Q: The target is a DUF2693 domain-containing protein from Porphyromonas, possibly a single domain of it. Its sequence is MSKTNRIRLSEVMSKAWYLFRTYGTTFSNALKRAWAWFKLRTQMQAGVVEFWFTKSDGTQRQAFGTLRSDLIGEVKGGERKHYEHLQTYWDTEKQDFRCFKLINLAI

The binder is a nanobody, numbered sequentially along its chain, and it starts as DVQLVESGGGLVQPGGSLRLSCAASGDFSGKNVAGWYRQAPGKQRELVATIIGFGFAGYADSVKGRFTISRDNAKNTVYLQMNSLRPEDTAVYYCNAMDIFSPSDDDDYWGQGTLVTVSS

Modelled complex:
Amino acid sequence: MSKTNRIRLSEVMSKAWYLFRTYGTTFSNALKRAWAWFKLRTQMQAGVVEFWFTKSDGTQRQAFGTLRSDLIGEVKGGERKHYEHLQTYWDTEKQDFRCFKLINLAI
Amino acid sequence: DVQLVESGGGLVQPGGSLRLSCAASGDFSGKNVAGWYRQAPGKQRELVATIIGFGFAGYADSVKGRFTISRDNAKNTVYLQMNSLRPEDTAVYYCNAMDIFSPSDDDDYWGQGTLVTVSS
């Protein structure tokens, strides 16, 4: 129990420092976004989750996403790369993988 | 409200050590993240070290391996052990605390700072 909690907090801390260094935001903001990302990822592993993020043009997008394998539809194309600044999810409305920048996740 | 008071600063020769303390009063139990920042004359405040919980720490590259952040919740105190000090570590050091579940930069708590001077 205690060791498992330490591993999860370490991941959040590591992501927060990554976001802080990469985007030049305050550490408070980086940490809040890292925690929000961690919670969202955990929730998407369990089912479909409604969430919002800011698109590159500044507008907000509502998404219904999941990472649960039995809810993911037909996968097209080759292997998907994983980038530390992005979260990939199966978009249940678009029926395709989409991603968003972690720093842009609405909280 | 939480009130933070830094102490332990002073004048030290290069290669020396200091231990900074950040004592909290008020309800500190809800502040699950603490950090140390420093501001050298004419420069912007920079993040030095952070701790979440009791042992998950992160450090700026410039201090990694020399500085250690720690926390004693029984004493409501956060520490910064500074070893192998260099002249470029000269700064006013500030601690802060925050609640990761309260997502507003305006809710961060800061102390008034303690001066560290590293000079021969």

Where do the two meet?

A: On a mostly helical face of the target. The binder's CDR2 covers target L9, S10, M13 and W17, framework L47 lies against target W17, F20 and F27, and CDR3 reaches target S28, L31, K32 and W35. All structures and outcomes here are computer predictions, with nothing measured.

Q: True or false: S102D+D105V, in CDR3, is predicted to weaken the binder.

A: False; predicted binding barely shifts. Position 102 keeps its backbone hydrogen bond to target K32, while 105 trades its salt bridge with that lysine for a backbone hydrogen bond. The bridge appears dispensable in this combination. The starting design remains the current lead.

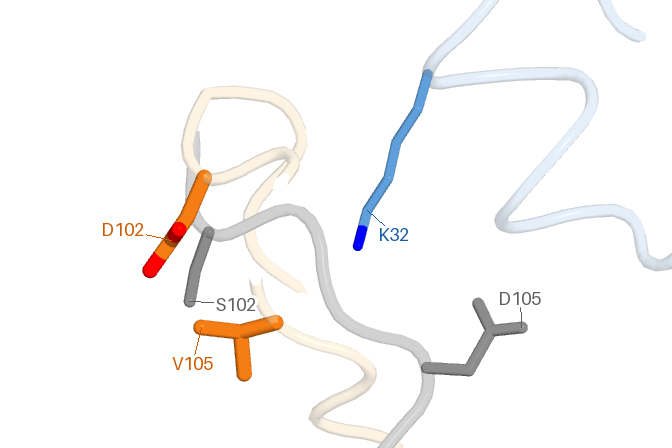
S102D+D105V beside target K32, with the old binder laid onto the new pose, old side chains gray, new ones orange and target residues blue. Throughout, dashed lines are the polar contacts of just the one model drawn; the text follows the consensus of the predictions, so the two can differ.

Q: After Y59H+S104H, is the binder expected to attach better?

A: No, about as before, so the current lead stays. In CDR2, Y59 has a backbone hydrogen bond to target R21, whereas H59 only grazes target W17. In CDR3, H104 keeps the serine's bond to target K32, plausibly because the backbone makes it.

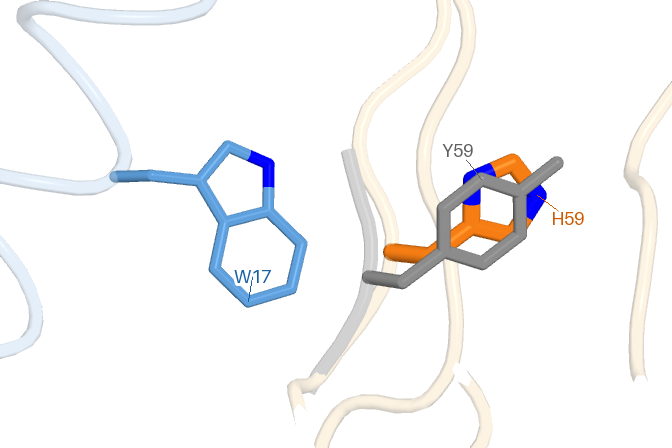
Y59H with target W17.

Q: True or false: F56W+G58R+S102G strengthens modelled binding.

A: False; modelled binding gets weaker, and the candidate is dropped. In the current lead, F56 rests on target L9 and S10, G58 skims M13 and W17, and S102 bonds to K32. The candidate has no reliable pose. A larger ring and a charge might fit this greasy patch poorly, but no single replacement can be blamed.

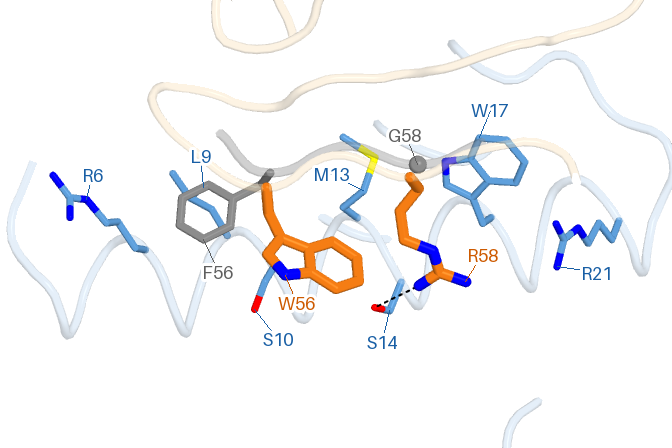
F56W+G58R with target L9, S10, M13 and W17.

Q: Does F56Y+G58V hurt predicted binding?

A: Yes, it hurts, and it is set aside. Tyrosine adds a hydroxyl to the ring by target L9 and S10, and valine puts a branched side chain beside target M13 and W17. The model settles on no trustworthy arrangement, so the cause stays open.

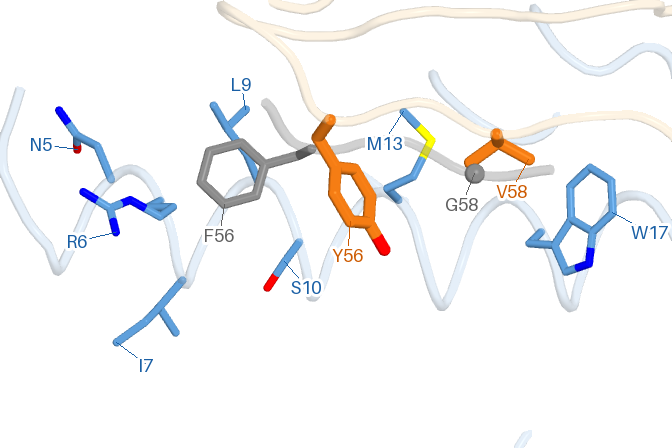
F56Y+G58V with target L9, S10, M13 and W17.

Q: What is the net predicted effect of A57G+Y59Q, both in CDR2?

A: No net effect, and the current lead is unchanged. A57 brushes target M13, and G57 brushes M13 and W17. Q59 preserves the backbone hydrogen bond to target R21, which suggests that the tyrosine ring contributes little.

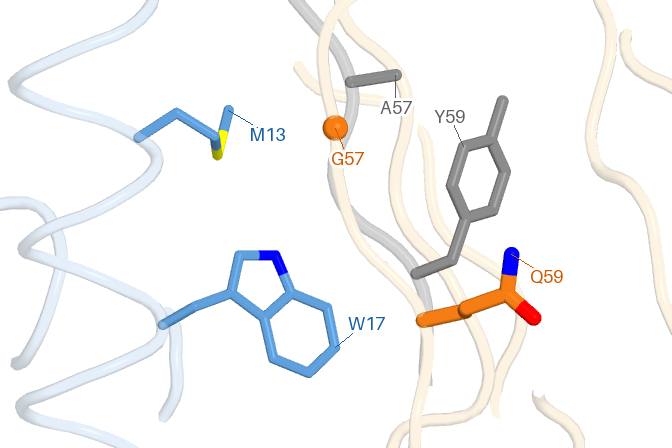
A57G+Y59Q with target M13 and W17.

Q: Does T50K+Y59F give the target a stronger predicted partner?

A: No, a weaker one, which is not kept. T50, in CDR2, nestles among target M13, W17 and F27 and hydrogen-bonds to W17. The candidate cannot be placed with confidence. Since position 59 tolerates histidine and glutamine, the likelier culprit is a long, charged lysine in a hydrophobic spot.

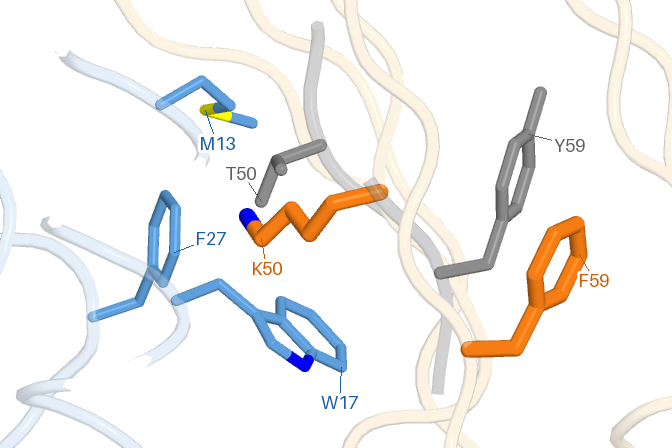
T50K+Y59F with target M13, W17 and F27.

Q: True or false: F56I+P103L makes a weaker binder in the model.

A: False, it is predicted to be stronger and becomes the current lead. I56 keeps the phenylalanine's contacts with target L9 and S10 and adds R6. In CDR3, P103 sits against target K32, which L103 hardly reaches, and binder T50 stops packing against W17. A compact, branched side chain may suit the helix better at 56, though the replacements share the credit.

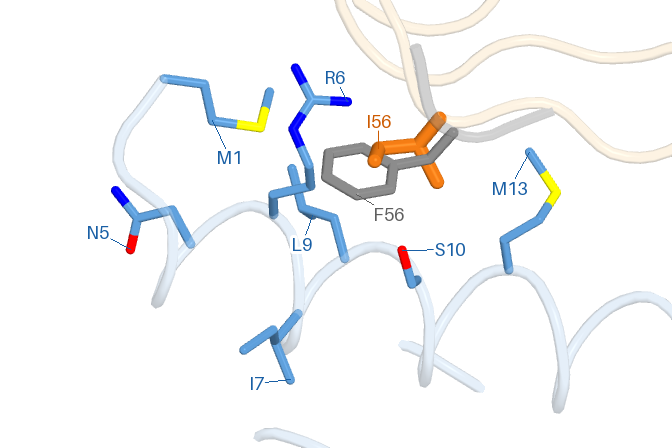
F56I with target R6, L9 and S10.

Q: With A57T+G58Y, is the binder predicted to attach better?

A: No, far less well, and the current lead stands. The small A57 and G58 only skim target M13 and, for G58, W17. Enlarging both leaves no dependable pose, so contacts cannot explain the loss.

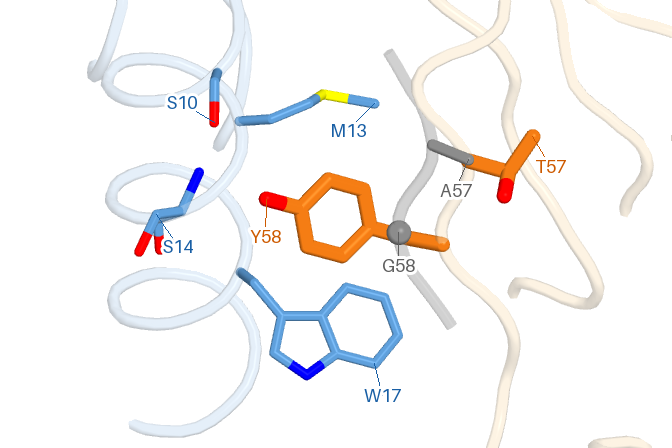
A57T+G58Y with target M13 and W17.

Q: True or false: G30D+G58Y+F101M strengthens predicted binding.

A: False; it is essentially unchanged, so nothing carries forward. In CDR1, D30 reaches target M1, where glycine has no lasting contact. Y58 lies against target M13 and W17, and in CDR3, M101 takes over the phenylalanine's place on W35. Tyrosine can evidently fit at 58, but added contacts need not bring a gain.

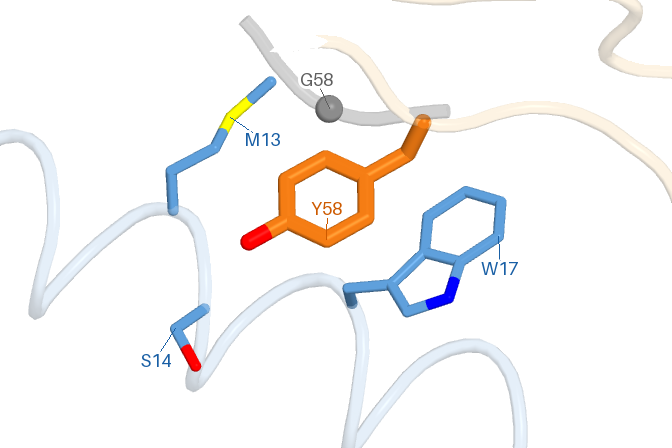
G58Y with target M13, S14 and W17.

Q: Does I52S+Y59E+S104D hurt modelled binding?

A: Yes, badly, and it is discarded. I52, in CDR2, spans target L9 and M13, whereas S52 reaches only L9, and binder T50 also loses M13. E59 keeps the backbone bond to target R21, but D104 lets go of K32. Stripping hydrophobic cover from M13 is a plausible cause, although the new charges may contribute.

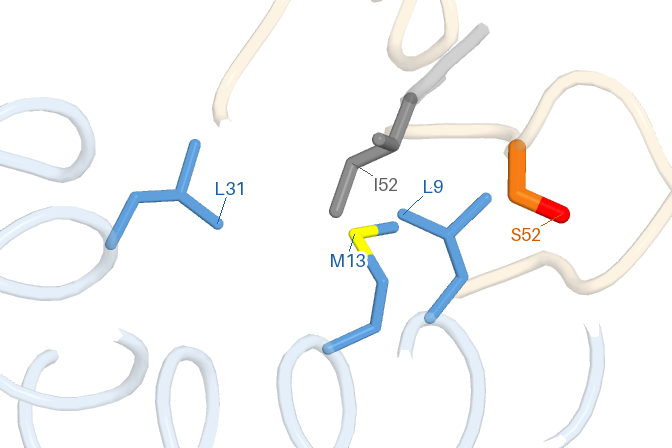
I52S with target L9, M13 and L31.

Q: What is the net predicted effect of G55D+F101M?

A: None to speak of, so the current lead holds. G55, in CDR2, has only a glancing contact with target R6, while D55 forms a salt bridge with it. M101 again rests on target W35. An exposed salt bridge may do little more than repay the cost of shedding water.

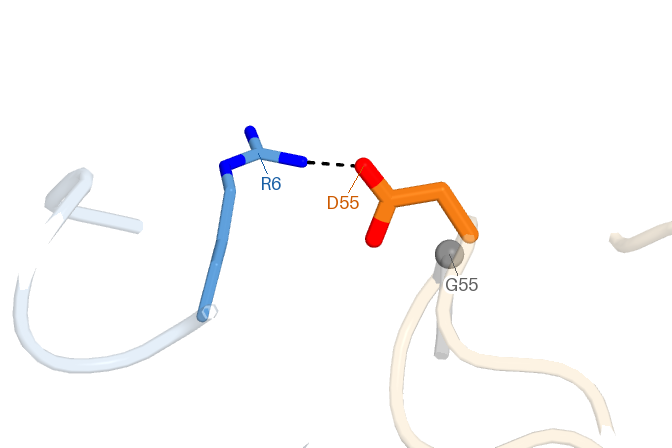
G55D with target R6.

Q: Does V33T+T50M+I51V offer the target a stronger partner in the model?

A: No, a far weaker one, and it goes no further. T33, in CDR1, still meets target L31, but brings a hydroxyl to a hydrophobic contact. M50 keeps target M13 and F27 without the threonine's hydrogen bond to W17, and V51 grazes M13 as isoleucine does. Binder Y59 also loses its bond to R21. Extra length at 50 or polarity at 33 could be responsible.

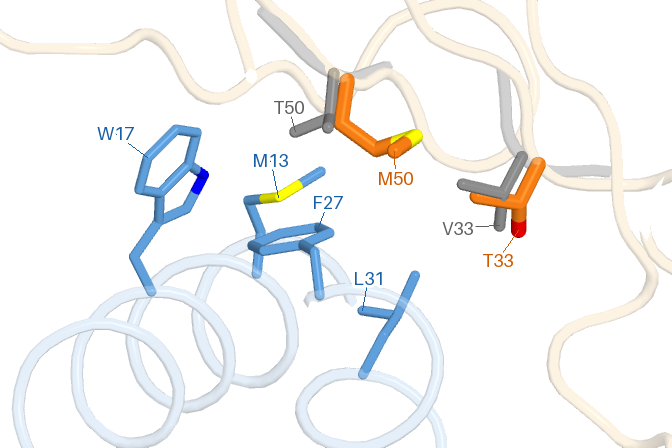
V33T+T50M with target M13, W17, F27 and L31.

Q: True or false: I52L+A57P weakens predicted binding.

A: True, it becomes weaker and is not adopted. L52 covers target L9 and M13 just as isoleucine does. P57 loses the alanine's faint touch on M13, and neighbouring I56 comes off target R6 and L9. Proline restricts the backbone, so it may be bending CDR2 out of position.

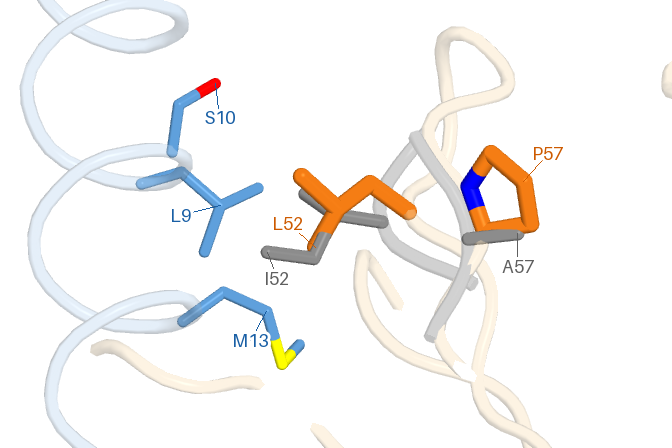
I52L+A57P near target L9, S10 and M13, with the old binder laid onto the new pose.

Q: After G58Y+F101L, is the binder expected to attach better?

A: No, much less well, and the current lead is retained. No credible pose emerges to compare with G58 near target M13 and W17, or F101 on W35. Leucine may suit that tryptophan less than phenylalanine or methionine, but the effect of Y58 cannot be separated out.

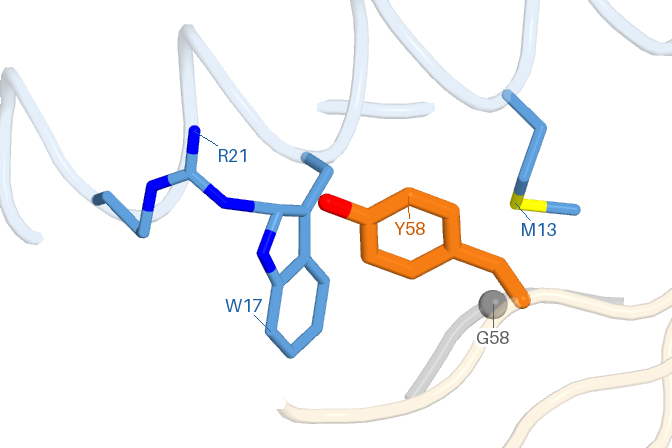
G58Y with target M13, W17 and R21.

Q: True or false: G30D+G55D+F101M strengthens binding in the model.

A: True, predicted binding improves, and this becomes the current lead. D55 forms its salt bridge with target R6, M101 lies on W35, and binder V33 and T50 pick up M13 and W17 respectively. Since G55D+F101M alone is neutral, G30D makes the difference in this setting. Yet D30, like the glycine, has no steady target contact, so the reason is unclear.

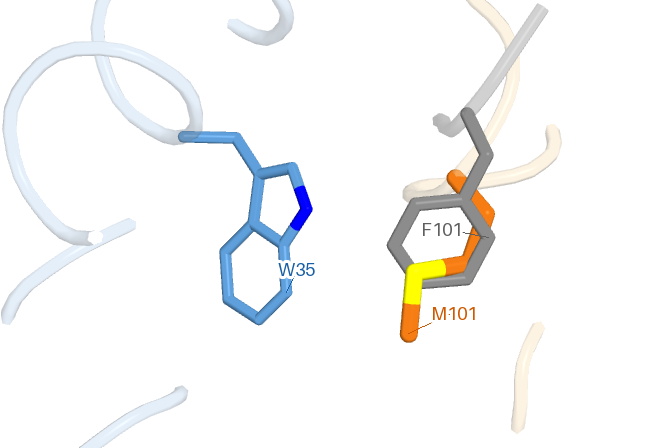
F101M with target W35.

Q: Does I52L+G58Y hurt predicted binding?

A: No, it helps, and the current lead takes on both. L52 keeps target L9 and M13, while Y58 covers M13 and W17 where glycine only skims W17. Binder D30 now hydrogen-bonds to the backbone of target M1, and I100 reaches L9. Broader hydrophobic cover may outweigh the lost hydrogen bonds from T50 to W17 and Y59 to R21, and I56's lost contact with L9. Both replacements also appear in weaker candidates, so context seems to matter.

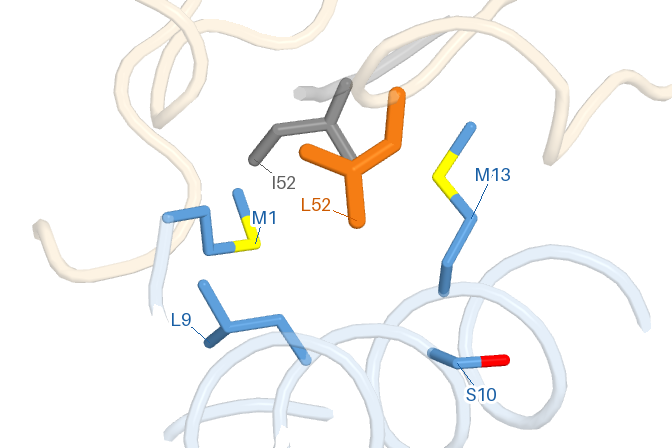
I52L with target M1, L9, S10 and M13.

Q: What is the net predicted effect of K31T+A57T?

A: A net loss, so the current lead stays. In CDR1, T31 gives up the lysine's light touch on target M1, and position 57 has no steady contact before or after. The hydrogen bonds from binder T50 and Y59 return, but T50 loses target M13, M101 its backbone bond to W35, and L103 its contact with A36. The effect seems indirect, perhaps through loop shape.

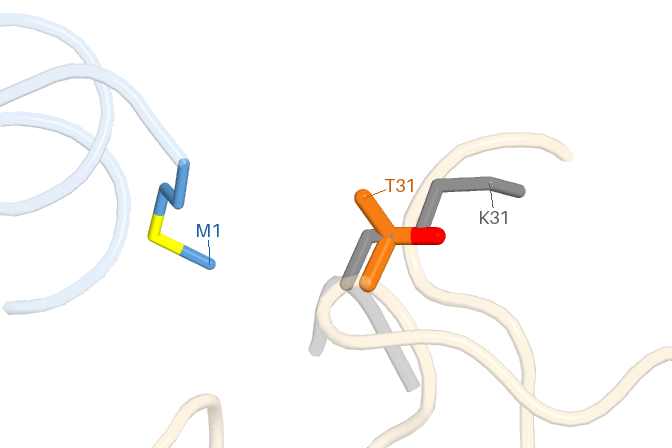
K31T with target M1.

Q: Does F28L+A34I, in CDR1, give the target a stronger predicted partner?

A: No, a weaker one, and it is left behind. Neither position holds the target before or after, yet binder D30 loses target M1 and I56 loses M13. These residues probably support the loops from within the nanobody, where a change of size can shift their neighbours.

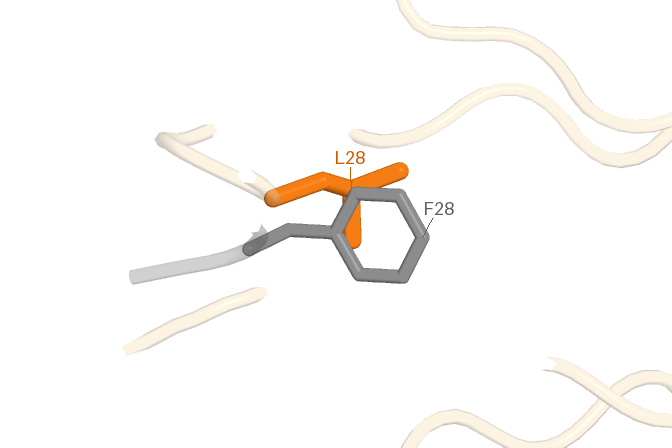
F28L, with no target residue close enough to be drawn.

Q: Which design is best overall?

A: The one carrying G30D+I52L+G55D+F56I+G58Y+F101M+P103L. It is predicted to bind far better than the start, with a confidently modelled interface. Its sequence is DVQLVESGGGLVQPGGSLRLSCAASGDFSDKNVAGWYRQAPGKQRELVATILGFDIAYYADSVKGRFTISRDNAKNTVYLQMNSLRPEDTAVYYCNAMDIMSLSDDDDYWGQGTLVTVSS

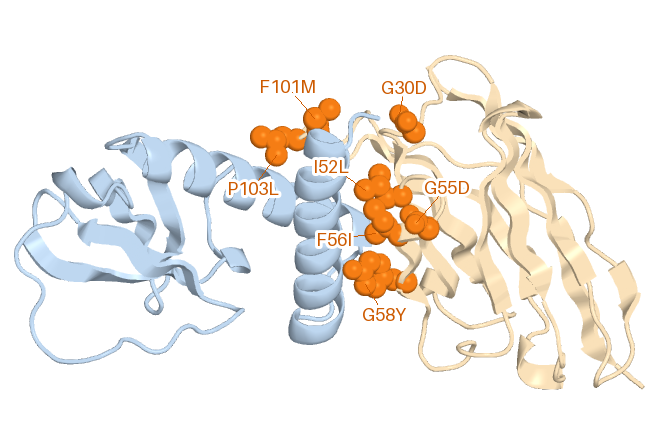
The final complex, with the target pale blue, the binder pale orange and side chains that differ from the start as orange spheres.

Q: What does this target want from a binder?

A: The predictions favor broad hydrophobic cover of its helices. Binder L47, T50, L52, I56 and Y58 together cover target L9, M13, W17, F20 and F27. That calls for aliphatic side chains at 47, 52 and 56 and a small threonine at 50, with tyrosine at 58 useful only in some combinations. Binder V33, M98 and I100 surround target L31 with nonpolar groups, while M101 and L103 lie against W35.

At the rim, they favor acidic residues: binder D55 pairs with target R6, D108 with K32 and S28, and D30 meets the backbone of M1. Single polar contacts seem negotiable, and binder positions 59, 102, 104 and 105 tolerate some change.

The predictions disfavor candidates with long side chains at 50, serine at 52, larger aromatics at 56, threonine or proline at 57, arginine or valine at 58, leucine at 101, or changes to CDR1 positions 28, 31, 33 and 34. Each appears alongside other replacements, so these are cautions about combinations, and individual blame remains uncertain.